The target is an RNA polymerase sigma-70 factor from Echinicola, or possibly one domain of it.

Target sequence: MVGESEQIVDGLRRGDRSVFKRLFDHYYTLLVLFAHKFVTDLDTARELVQDFFVYLWEFKEKLVIKVSIKSYMYTSVKNRCFNFLKLKRKSVSLENIDHDPGDGNHFFENMVYSEYENAFLQEIKNLPPRCQEVFRLKRFQHKTNQEIAEILSVSIKTVEAQMSIALRRLRDLSERIT

Starting minibinder: MILAFLRFLFGGLDDEEFERFVDAFEELIEEIASDDDDDPFPDLNSPSFERDFMRFLIEFWNSVEEERSRKRLSSQ

Predicted starting complex, target first:
């Protein structure tokens, strides 16, 4: 399947059902497992991936591929997962967790993560203030570099420079902890 | 926390780096699938897999930054 991206794209654009079926058969489970890392409910992960394949078939004639069909599919599923999580957060009350004693704080128990995650969180908190602000807008609030530049009243070049500082700091951290 | 790190990682990858991530992710999944033929959807959120996946993410991120550093030094 890998390495034949242009032939696959051409087949999809022509509406070749056998090409679509081969993509679905090969990638469906992989994409669901990938989506499952973002959404803990497996049925939700399946639904997001199924919705992607419906979209792919519906809009196949307008398909634009930059790198590969594989990269396109994983990017699309990733984006759908993040959009789902964004909408879910708007509907979840922080107080609802307090009213589930039968769960035994299972949500918090699942937050027992590696020391690497904790170290990265601390390094983010230690960034210079402008770097931290740019990093948060980019990574946690999903802003483009242009939107960040407008929000902070700085040039796009300044936004890029602040992100570069943040990435260098996180790289230096990862070298220290390995 | 893992979701925040995934967003950080993916927001910083160019197209080629993301494709390498996807290839490495698929290799990891194939290893797990070969160990459990009866379960097409293994629990990738179990505590043991969460630790392995976090290690995988950090190692992948390190490899991306090493390649970026080599390119920067070679352009001097």
């Amino acid at each position: 399947m890998v390495g034949e991206s242009e032939q696959i794209v051409d087949g999809l654009r022509r509406g070749d059902r056998s090409v679509f079926k081969r993509l679905f058969d090969h990638y469906y489970t992989l994409l669901v497992l990938f989506a499952h890392k973002f959404v803990t409910d497996l049925d939700t992960a399946r639904e997001l991936v199924q919705d992607f394949f419906v979209y792919l078939w519906e809009f196949k004639e307008k398909l634009v591929i930059k790198v590969s069909i594989k990269s396109y599919m994983y990017t699309s599923v990733k984006n759908r997962c993040f959009n789902f999580l964004k909408l879910k957060r708007k509907s979840v009350s922080l107080e609802n967790i307090d009213h589930d004693p039968g769960d035994g704080n299972h949500f918090f128990e699942n937050m027992v993560y590696s020391e690497y995650e904790n170290a990265f969180l601390q390094e983010i908190k230690n960034l210079p203030p402008r770097c931290q602000e740019v990093f948060r807008l980019k990574r946690f609030q999903h802003k483009t570099n242009q939107e960040i530049a407008e929000i902070l009243s700085v040039s796009i070049k300044t936004v890029e420079a602040q992100m570069s500082i943040a990435l260098r700091r996180l790289r230096d951290l990862s070298e220290r902890i390995t | 926390m893992i979701l925040a790190f995934l967003r950080f990682l993916f927001g910083g990858l160019d197209d080629e780096e993301f494709e390498r991530f996807v290839d490495a992710f698929e290799e990891l999944i194939e290893e797990i699938a070969s160990d459990d033929d009866d379960d097409p959807f293994p629990d990738l959120n179990s505590p043991s897999f969460e630790r392995d996946f976090m290690r995988f993410l950090i190692e992948f991120w390190n490899s991306v930054e090493e390649e970026r550093s080599r390119k920067r030094l070679s352009s001097q």

The site is mostly helical, with a hydrophobic stretch including the target's Leu33, Phe34, Phe38 and Tyr74, and a second region around its Phe135, Arg139 and Leu167. All structures and binding outcomes here are computed, and none has been tested experimentally. Each variant is compared with the parent, the best design so far. Edited residues are the binder's, and the residues they contact are the target's.

Q: A variant changes Leu3 to Ala, Phe10 to Leu and Ile58 to Asp. Leu3 packs on Phe38 and Leu85, Phe10 on Phe34, Phe38, Lys78 and Phe82, and Ile58 has no steady contact. How does it fare?

A: It is predicted to bind better and becomes the parent. Ala3 and Leu10 retain only Phe38, and Asp58 grazes Leu167. The pose shifts, bringing the binder's Ala4 against Tyr116 and Phe120. Smaller side chains may let the first helix settle differently, though no edit is isolated.

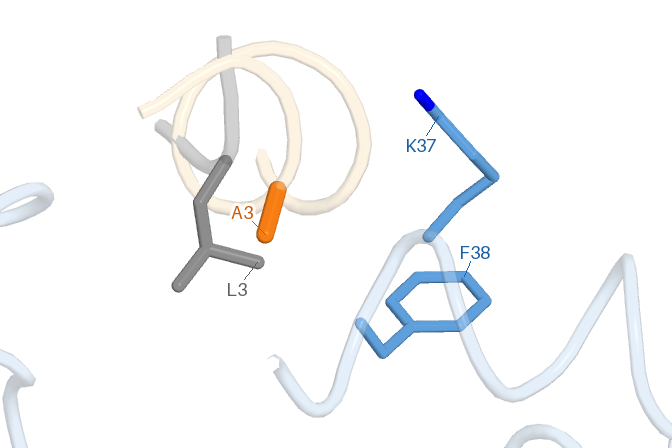
Leu3 to Ala near Lys37 and Phe38, with the old binder overlaid on the new pose (old side chain gray, new orange, target blue). Here and below, any dashes link polar atoms that lie close in one sampled model; the text goes by what most predictions agree on, which may be fewer bonds.

Q: Phe5 lies against Phe120, Leu167 and Leu170, Phe8 against Glu117, Phe120 and Leu121, and Phe41 against Thr29, Val32 and Leu33. What follows from Phe5 to Tyr, Phe8 to Leu and Phe41 to Trp?

A: A weaker binder is expected. Tyr5 keeps only Leu170, Trp41 loses Val32, and Leu8 makes just glancing contacts, without Phe8's hydrogen bond to Arg139. Losing that ring's packing is a plausible cause.

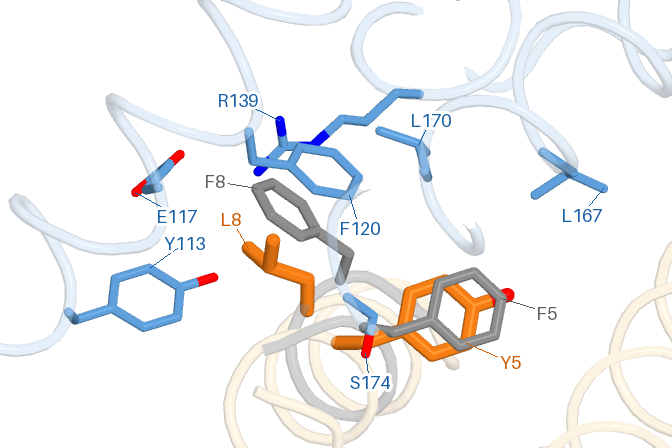
Phe8 to Leu and Phe5 to Tyr, with Phe120, Arg139, Leu167 and Leu170.

Q: Leu6 rests on Phe38, and Phe25 on Leu33 and Phe34. What do Leu6 to Asp and Phe25 to Ala do?

A: The variant is predicted to bind far worse, with no reliable placement on the target. Either a charge against Phe38 or a cavity beside Phe34 could be responsible.

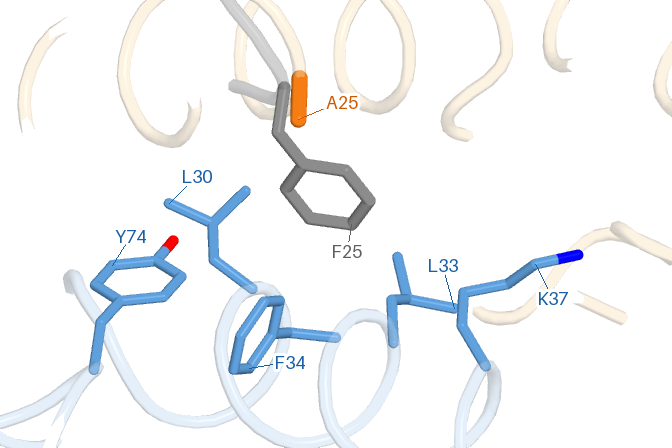
Phe25 to Ala near Leu33, Phe34 and Tyr74, overlaid on the parent's pose.

Q: What about Phe5 to Tyr with Gly11 to Asp? Phe5 packs on Phe120, Leu167 and Leu170, while Gly11 only brushes Arg139.

A: This pair is expected to give a stronger binder and is carried forward. In a shifted pose, Tyr5 keeps those contacts and adds Arg171, while Asp11 forms a backbone hydrogen bond with Lys138. An acid plausibly suits these basic surroundings. Tyr5 is evidently acceptable, pointing the earlier setback toward Leu8 or Trp41.

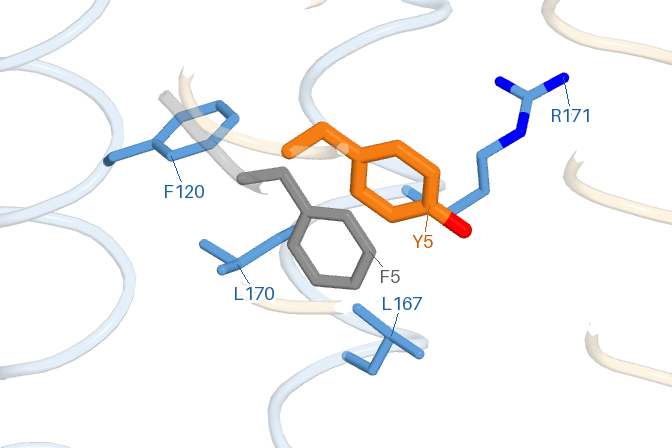
Phe5 to Tyr among Phe120, Leu167, Leu170 and Arg171.

Q: Loop residue Phe41 covers Thr29, Val32 and Leu33, and Glu50 skims Lys37. How do Phe41 to Tyr and Glu50 to Tyr compare?

A: Predicted binding is about the same, so the parent stays. Tyr50 hydrogen-bonds to Ser174 and packs on Thr178, but Tyr41 loses Leu33 and the binder's Arg72 loses its salt bridge to Glu160. Gains and losses may cancel.

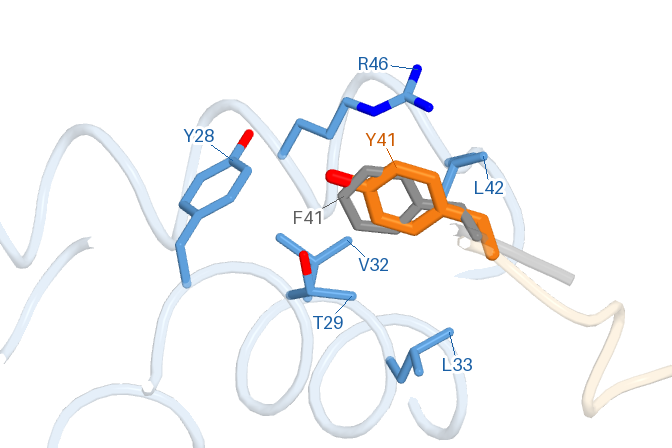
Phe41 to Tyr beside Thr29, Val32 and Leu33.

Q: Ala4 touches Phe120, Val22 packs on Lys70 and Tyr74, and Arg72 lies on Lys157 while pairing with Glu160. What comes of Ala4 to Thr, Val22 to Leu and Arg72 to His?

A: The result is predicted to bind better and becomes the parent. Thr4 has no steady contact, Leu22 keeps the same partners, and His72 stays on Lys157 and hydrogen-bonds to Glu160. Leucine favors helices more than valine does, and histidine may ease repulsion from Lys157, but the credit cannot be divided.

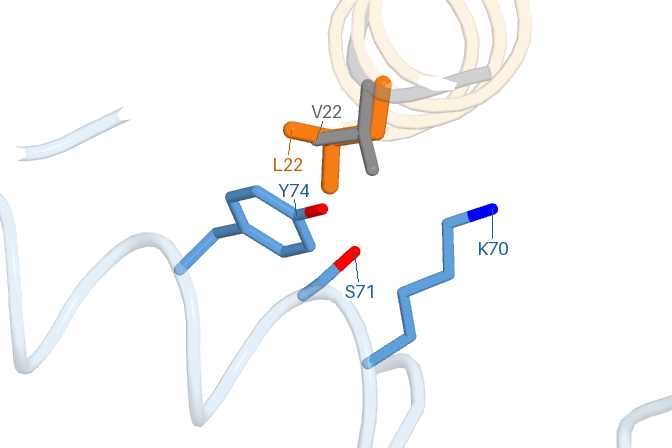
Val22 to Leu with Lys70, Ser71 and Tyr74.

Q: Gly12 grazes Asn145 and Met163, Glu16 has no steady partner, and Glu50 brushes Lys37. What happens with Gly12 to Phe, Glu16 to Asp and Glu50 to Asp?

A: This variant is expected to be a weaker binder. Phe12 packs on Phe135, Lys138, Met163, Ala166 and Leu167, Asp50 pairs with Lys37, and Asp16 stays free. However, the pose shifts, and the binder's Arg7, Leu10 and Asp11 lose contacts. Aspartate's poor helix propensity might contribute.

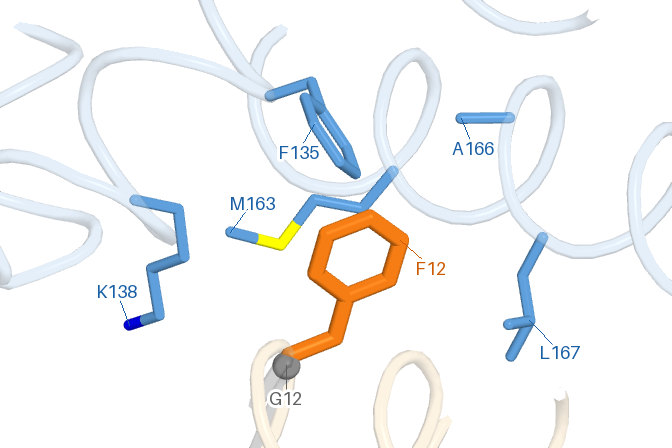
Gly12 to Phe near Phe135, Met163 and Leu167, with the old binder overlaid on the new pose.

Q: Tyr5 packs on Leu167, Leu170 and Arg171, and Arg68 forms a salt bridge with Glu160. How do Tyr5 to Met and Arg68 to Gln fare?

A: Together they are predicted to bind far worse. Met5 packs only on Ser174, Gln68 turns to Ser164, and the binder's Leu9 loses Leu167. Removing both a ring and a charge pair probably loosens the hold on this region.

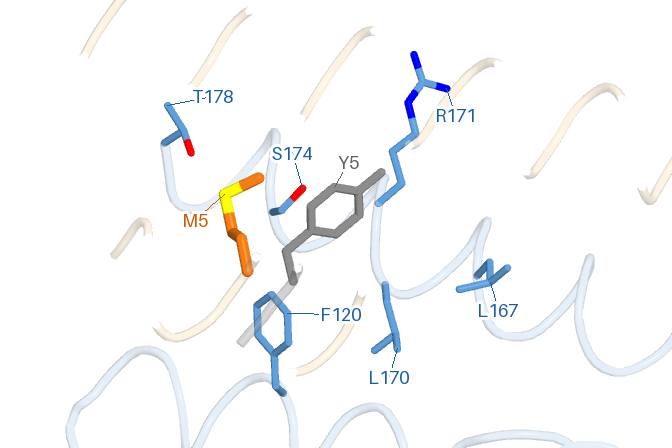
Tyr5 to Met with Leu167, Leu170, Arg171 and Ser174.

Q: Loop residue Leu44 packs on Leu33 and Lys37 and makes a backbone hydrogen bond with Lys37. Ser48 and Arg55 lack steady contacts. What of Leu44 to Ala, Ser48 to Glu and Arg55 to Gln?

A: A far weaker binder is expected, and no dependable pose emerges. Leu44 is the likeliest loss, since it appears to anchor the loop, though the other edits could affect the fold.

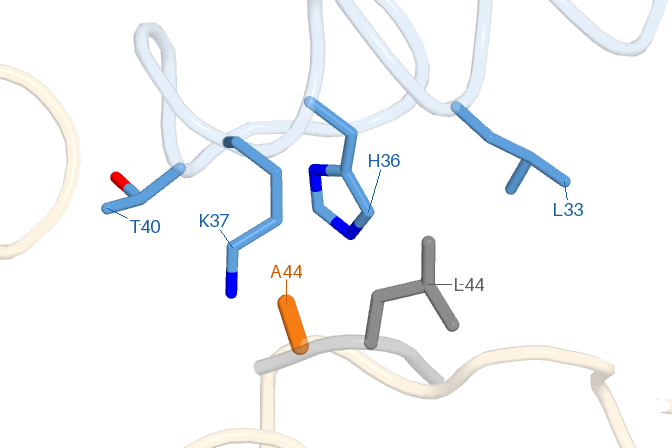
Leu44 to Ala near Leu33, His36 and Lys37, overlaid on the parent's pose.

Q: Phe41 covers Tyr28, Thr29, Val32 and Leu33. Asn45 hydrogen-bonds to His36 and Lys37, and Glu65 engages Ser164 and Arg168. What results from Phe41 to Leu, Asn45 to Ser and Glu65 to Ile?

A: The variant is predicted to bind about equally well, and the parent stands. Leu41 packs on Thr29, Leu33 and Leu42, Ser45 loses contact, and Ile65 only skims Ser164. The lost polar bonds may be worth little because water competes for them.

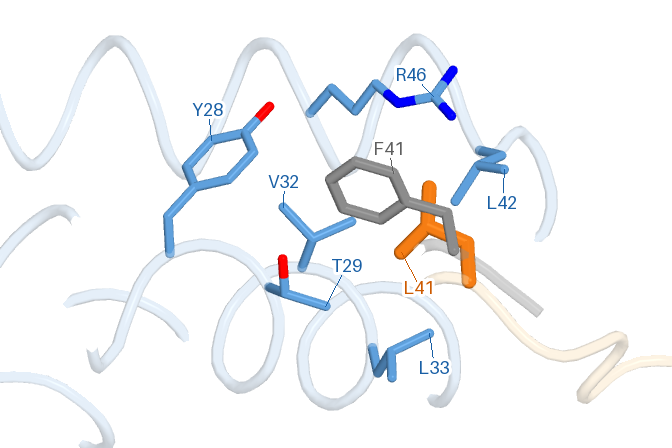
Phe41 to Leu with Thr29, Leu33 and Leu42.

Q: Suppose Phe41 to Leu, on that same Tyr28 to Leu33 patch, comes with Asp36 to Thr, a loop position without steady contact. What then?

A: Expected binding hardly moves, and neither edit is kept. Thr36 stays free and Leu41 touches only Leu33, suggesting that position 41 does not need a ring.

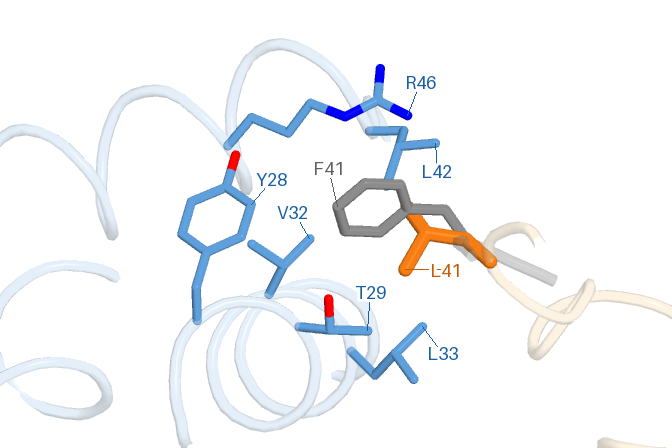
Phe41 to Leu beside Tyr28, Val32 and Leu33.

Q: Ile2 brushes Lys37, Leu10 packs on Phe34, and Glu19 packs on Val67 and hydrogen-bonds to Ser68. How do Ile2 to Asp, Leu10 to Tyr and Glu19 to Asn turn out?

A: The variant is predicted to bind far worse. Asp2 lies against Tyr116 and Phe120, Tyr10 reaches Phe34, Phe38 and Lys78, and Asn19 loses the hydrogen bond. A charge against aromatic rings, crowding at position 10 or the lost bond could each contribute.

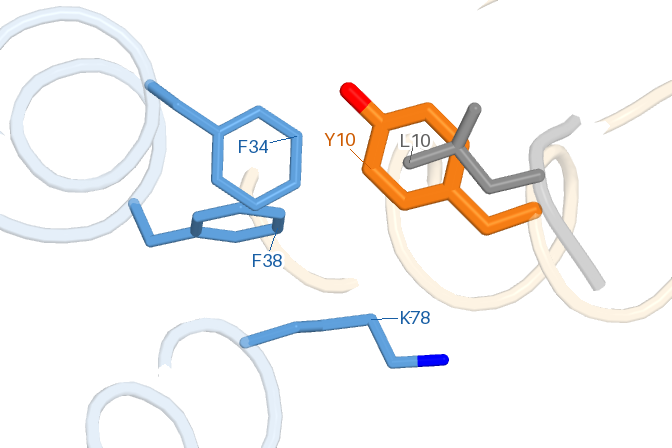
Leu10 to Tyr with Phe34, Phe38 and Lys78.

Q: Gly12 sits lightly against Asn145 and Met163, and Asn62 has no steady partner. What is the effect of Gly12 to Phe with Asn62 to Glu?

A: Predicted binding stays about level, leaving the parent in place. Phe12 packs on Phe135, Lys138, Met163 and Leu167, while Glu62 remains free. The binder's Asp11 trades Lys138 for a salt bridge with Arg139, so the ring may displace as much as it adds.

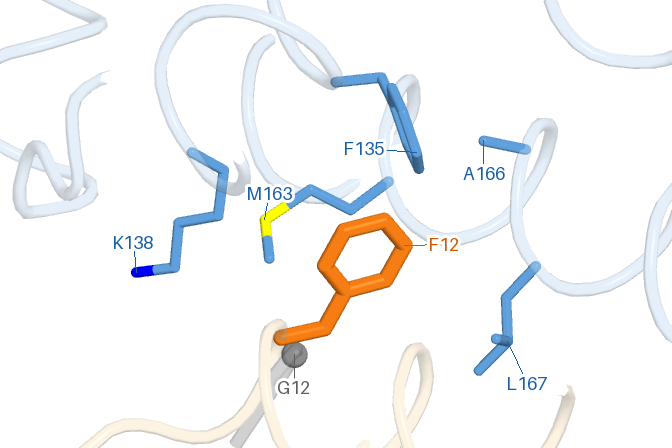
Gly12 to Phe among Phe135, Lys138, Met163 and Leu167.

Q: Arg7 packs on Phe82 and the like-charged Arg139, Leu10 on Phe34, and Asn45 bonds to His36 and Lys37. What do Arg7 to Ala, Leu10 to Phe and Asn45 to Gly yield?

A: They are expected to yield a weaker binder. Ala7 keeps its partners without the repulsion and Phe10 adds Phe38 and Lys78, but Gly45 loses contact and the binder's Leu44 stops packing on Lys37. A floppier loop or excess bulk at position 10 may be the cause.

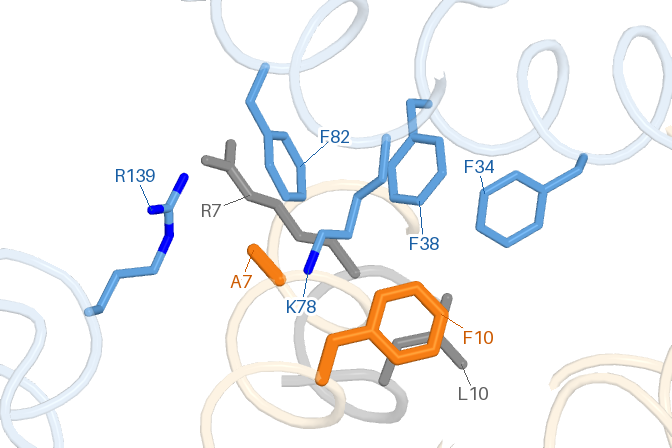
Arg7 to Ala and Leu10 to Phe, with Phe34, Phe38, Phe82 and Arg139.

Q: Gly12 barely meets Asn145 and Met163, while Glu65 hydrogen-bonds to Ser164 and pairs with Arg168. How does Gly12 to Phe fare with Glu65 to Ile?

A: It is predicted to bind much like the parent, which is retained. Phe12 again packs around Phe135 and Met163 as the binder's Asp11 switches to Arg139, and Ile65 grazes Ser164. Phe12 looks roughly neutral, hinting that its earlier setback involved Asp16 or Asp50.

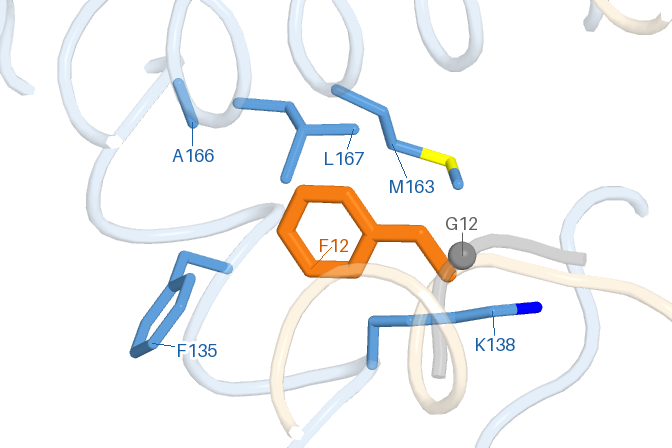
Gly12 to Phe with Phe135, Lys138, Met163 and Leu167.

The best design, predicted to bind far better than the start, carries Leu3 to Ala, Ala4 to Thr, Phe5 to Tyr, Phe10 to Leu, Gly11 to Asp, Val22 to Leu, Ile58 to Asp and Arg72 to His.

Final sequence: MIATYLRFLLDGLDDEEFERFLDAFEELIEEIASDDDDDPFPDLNSPSFERDFMRFLDEFWNSVEEERSRKHLSSQ

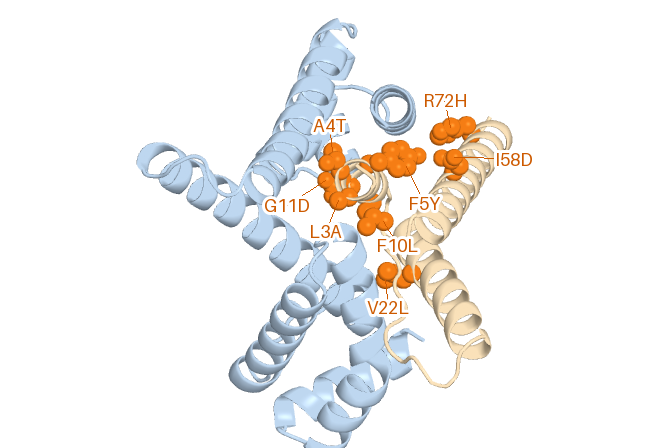
The final complex, target pale blue and binder pale orange, with changed side chains as orange spheres.

The predictions favor hydrophobic cover for the target's Leu33, Phe34, Phe38 and Tyr74, supplied by the binder's Leu6, Leu10, Leu22, Phe25 and Leu44. They also favor rings at binder positions 5 and 8, facing the target's Leu167, Leu170 and Phe135. Around these, charges are matched: the binder's Asp11 pairs with the target's Lys78, Asp23 and Glu26 with Lys70, Asp58 with Arg171, and Arg68 with Glu160. Binder positions 12, 41 and 65 appear tolerant.

Because edits came in groups, the cautions are inferences. The predictions disfavor shrinking the binder's hydrophobic anchors, placing aspartate against the target's aromatic rings, and putting a ring at binder position 10, where extra contacts accompany weaker predicted binding.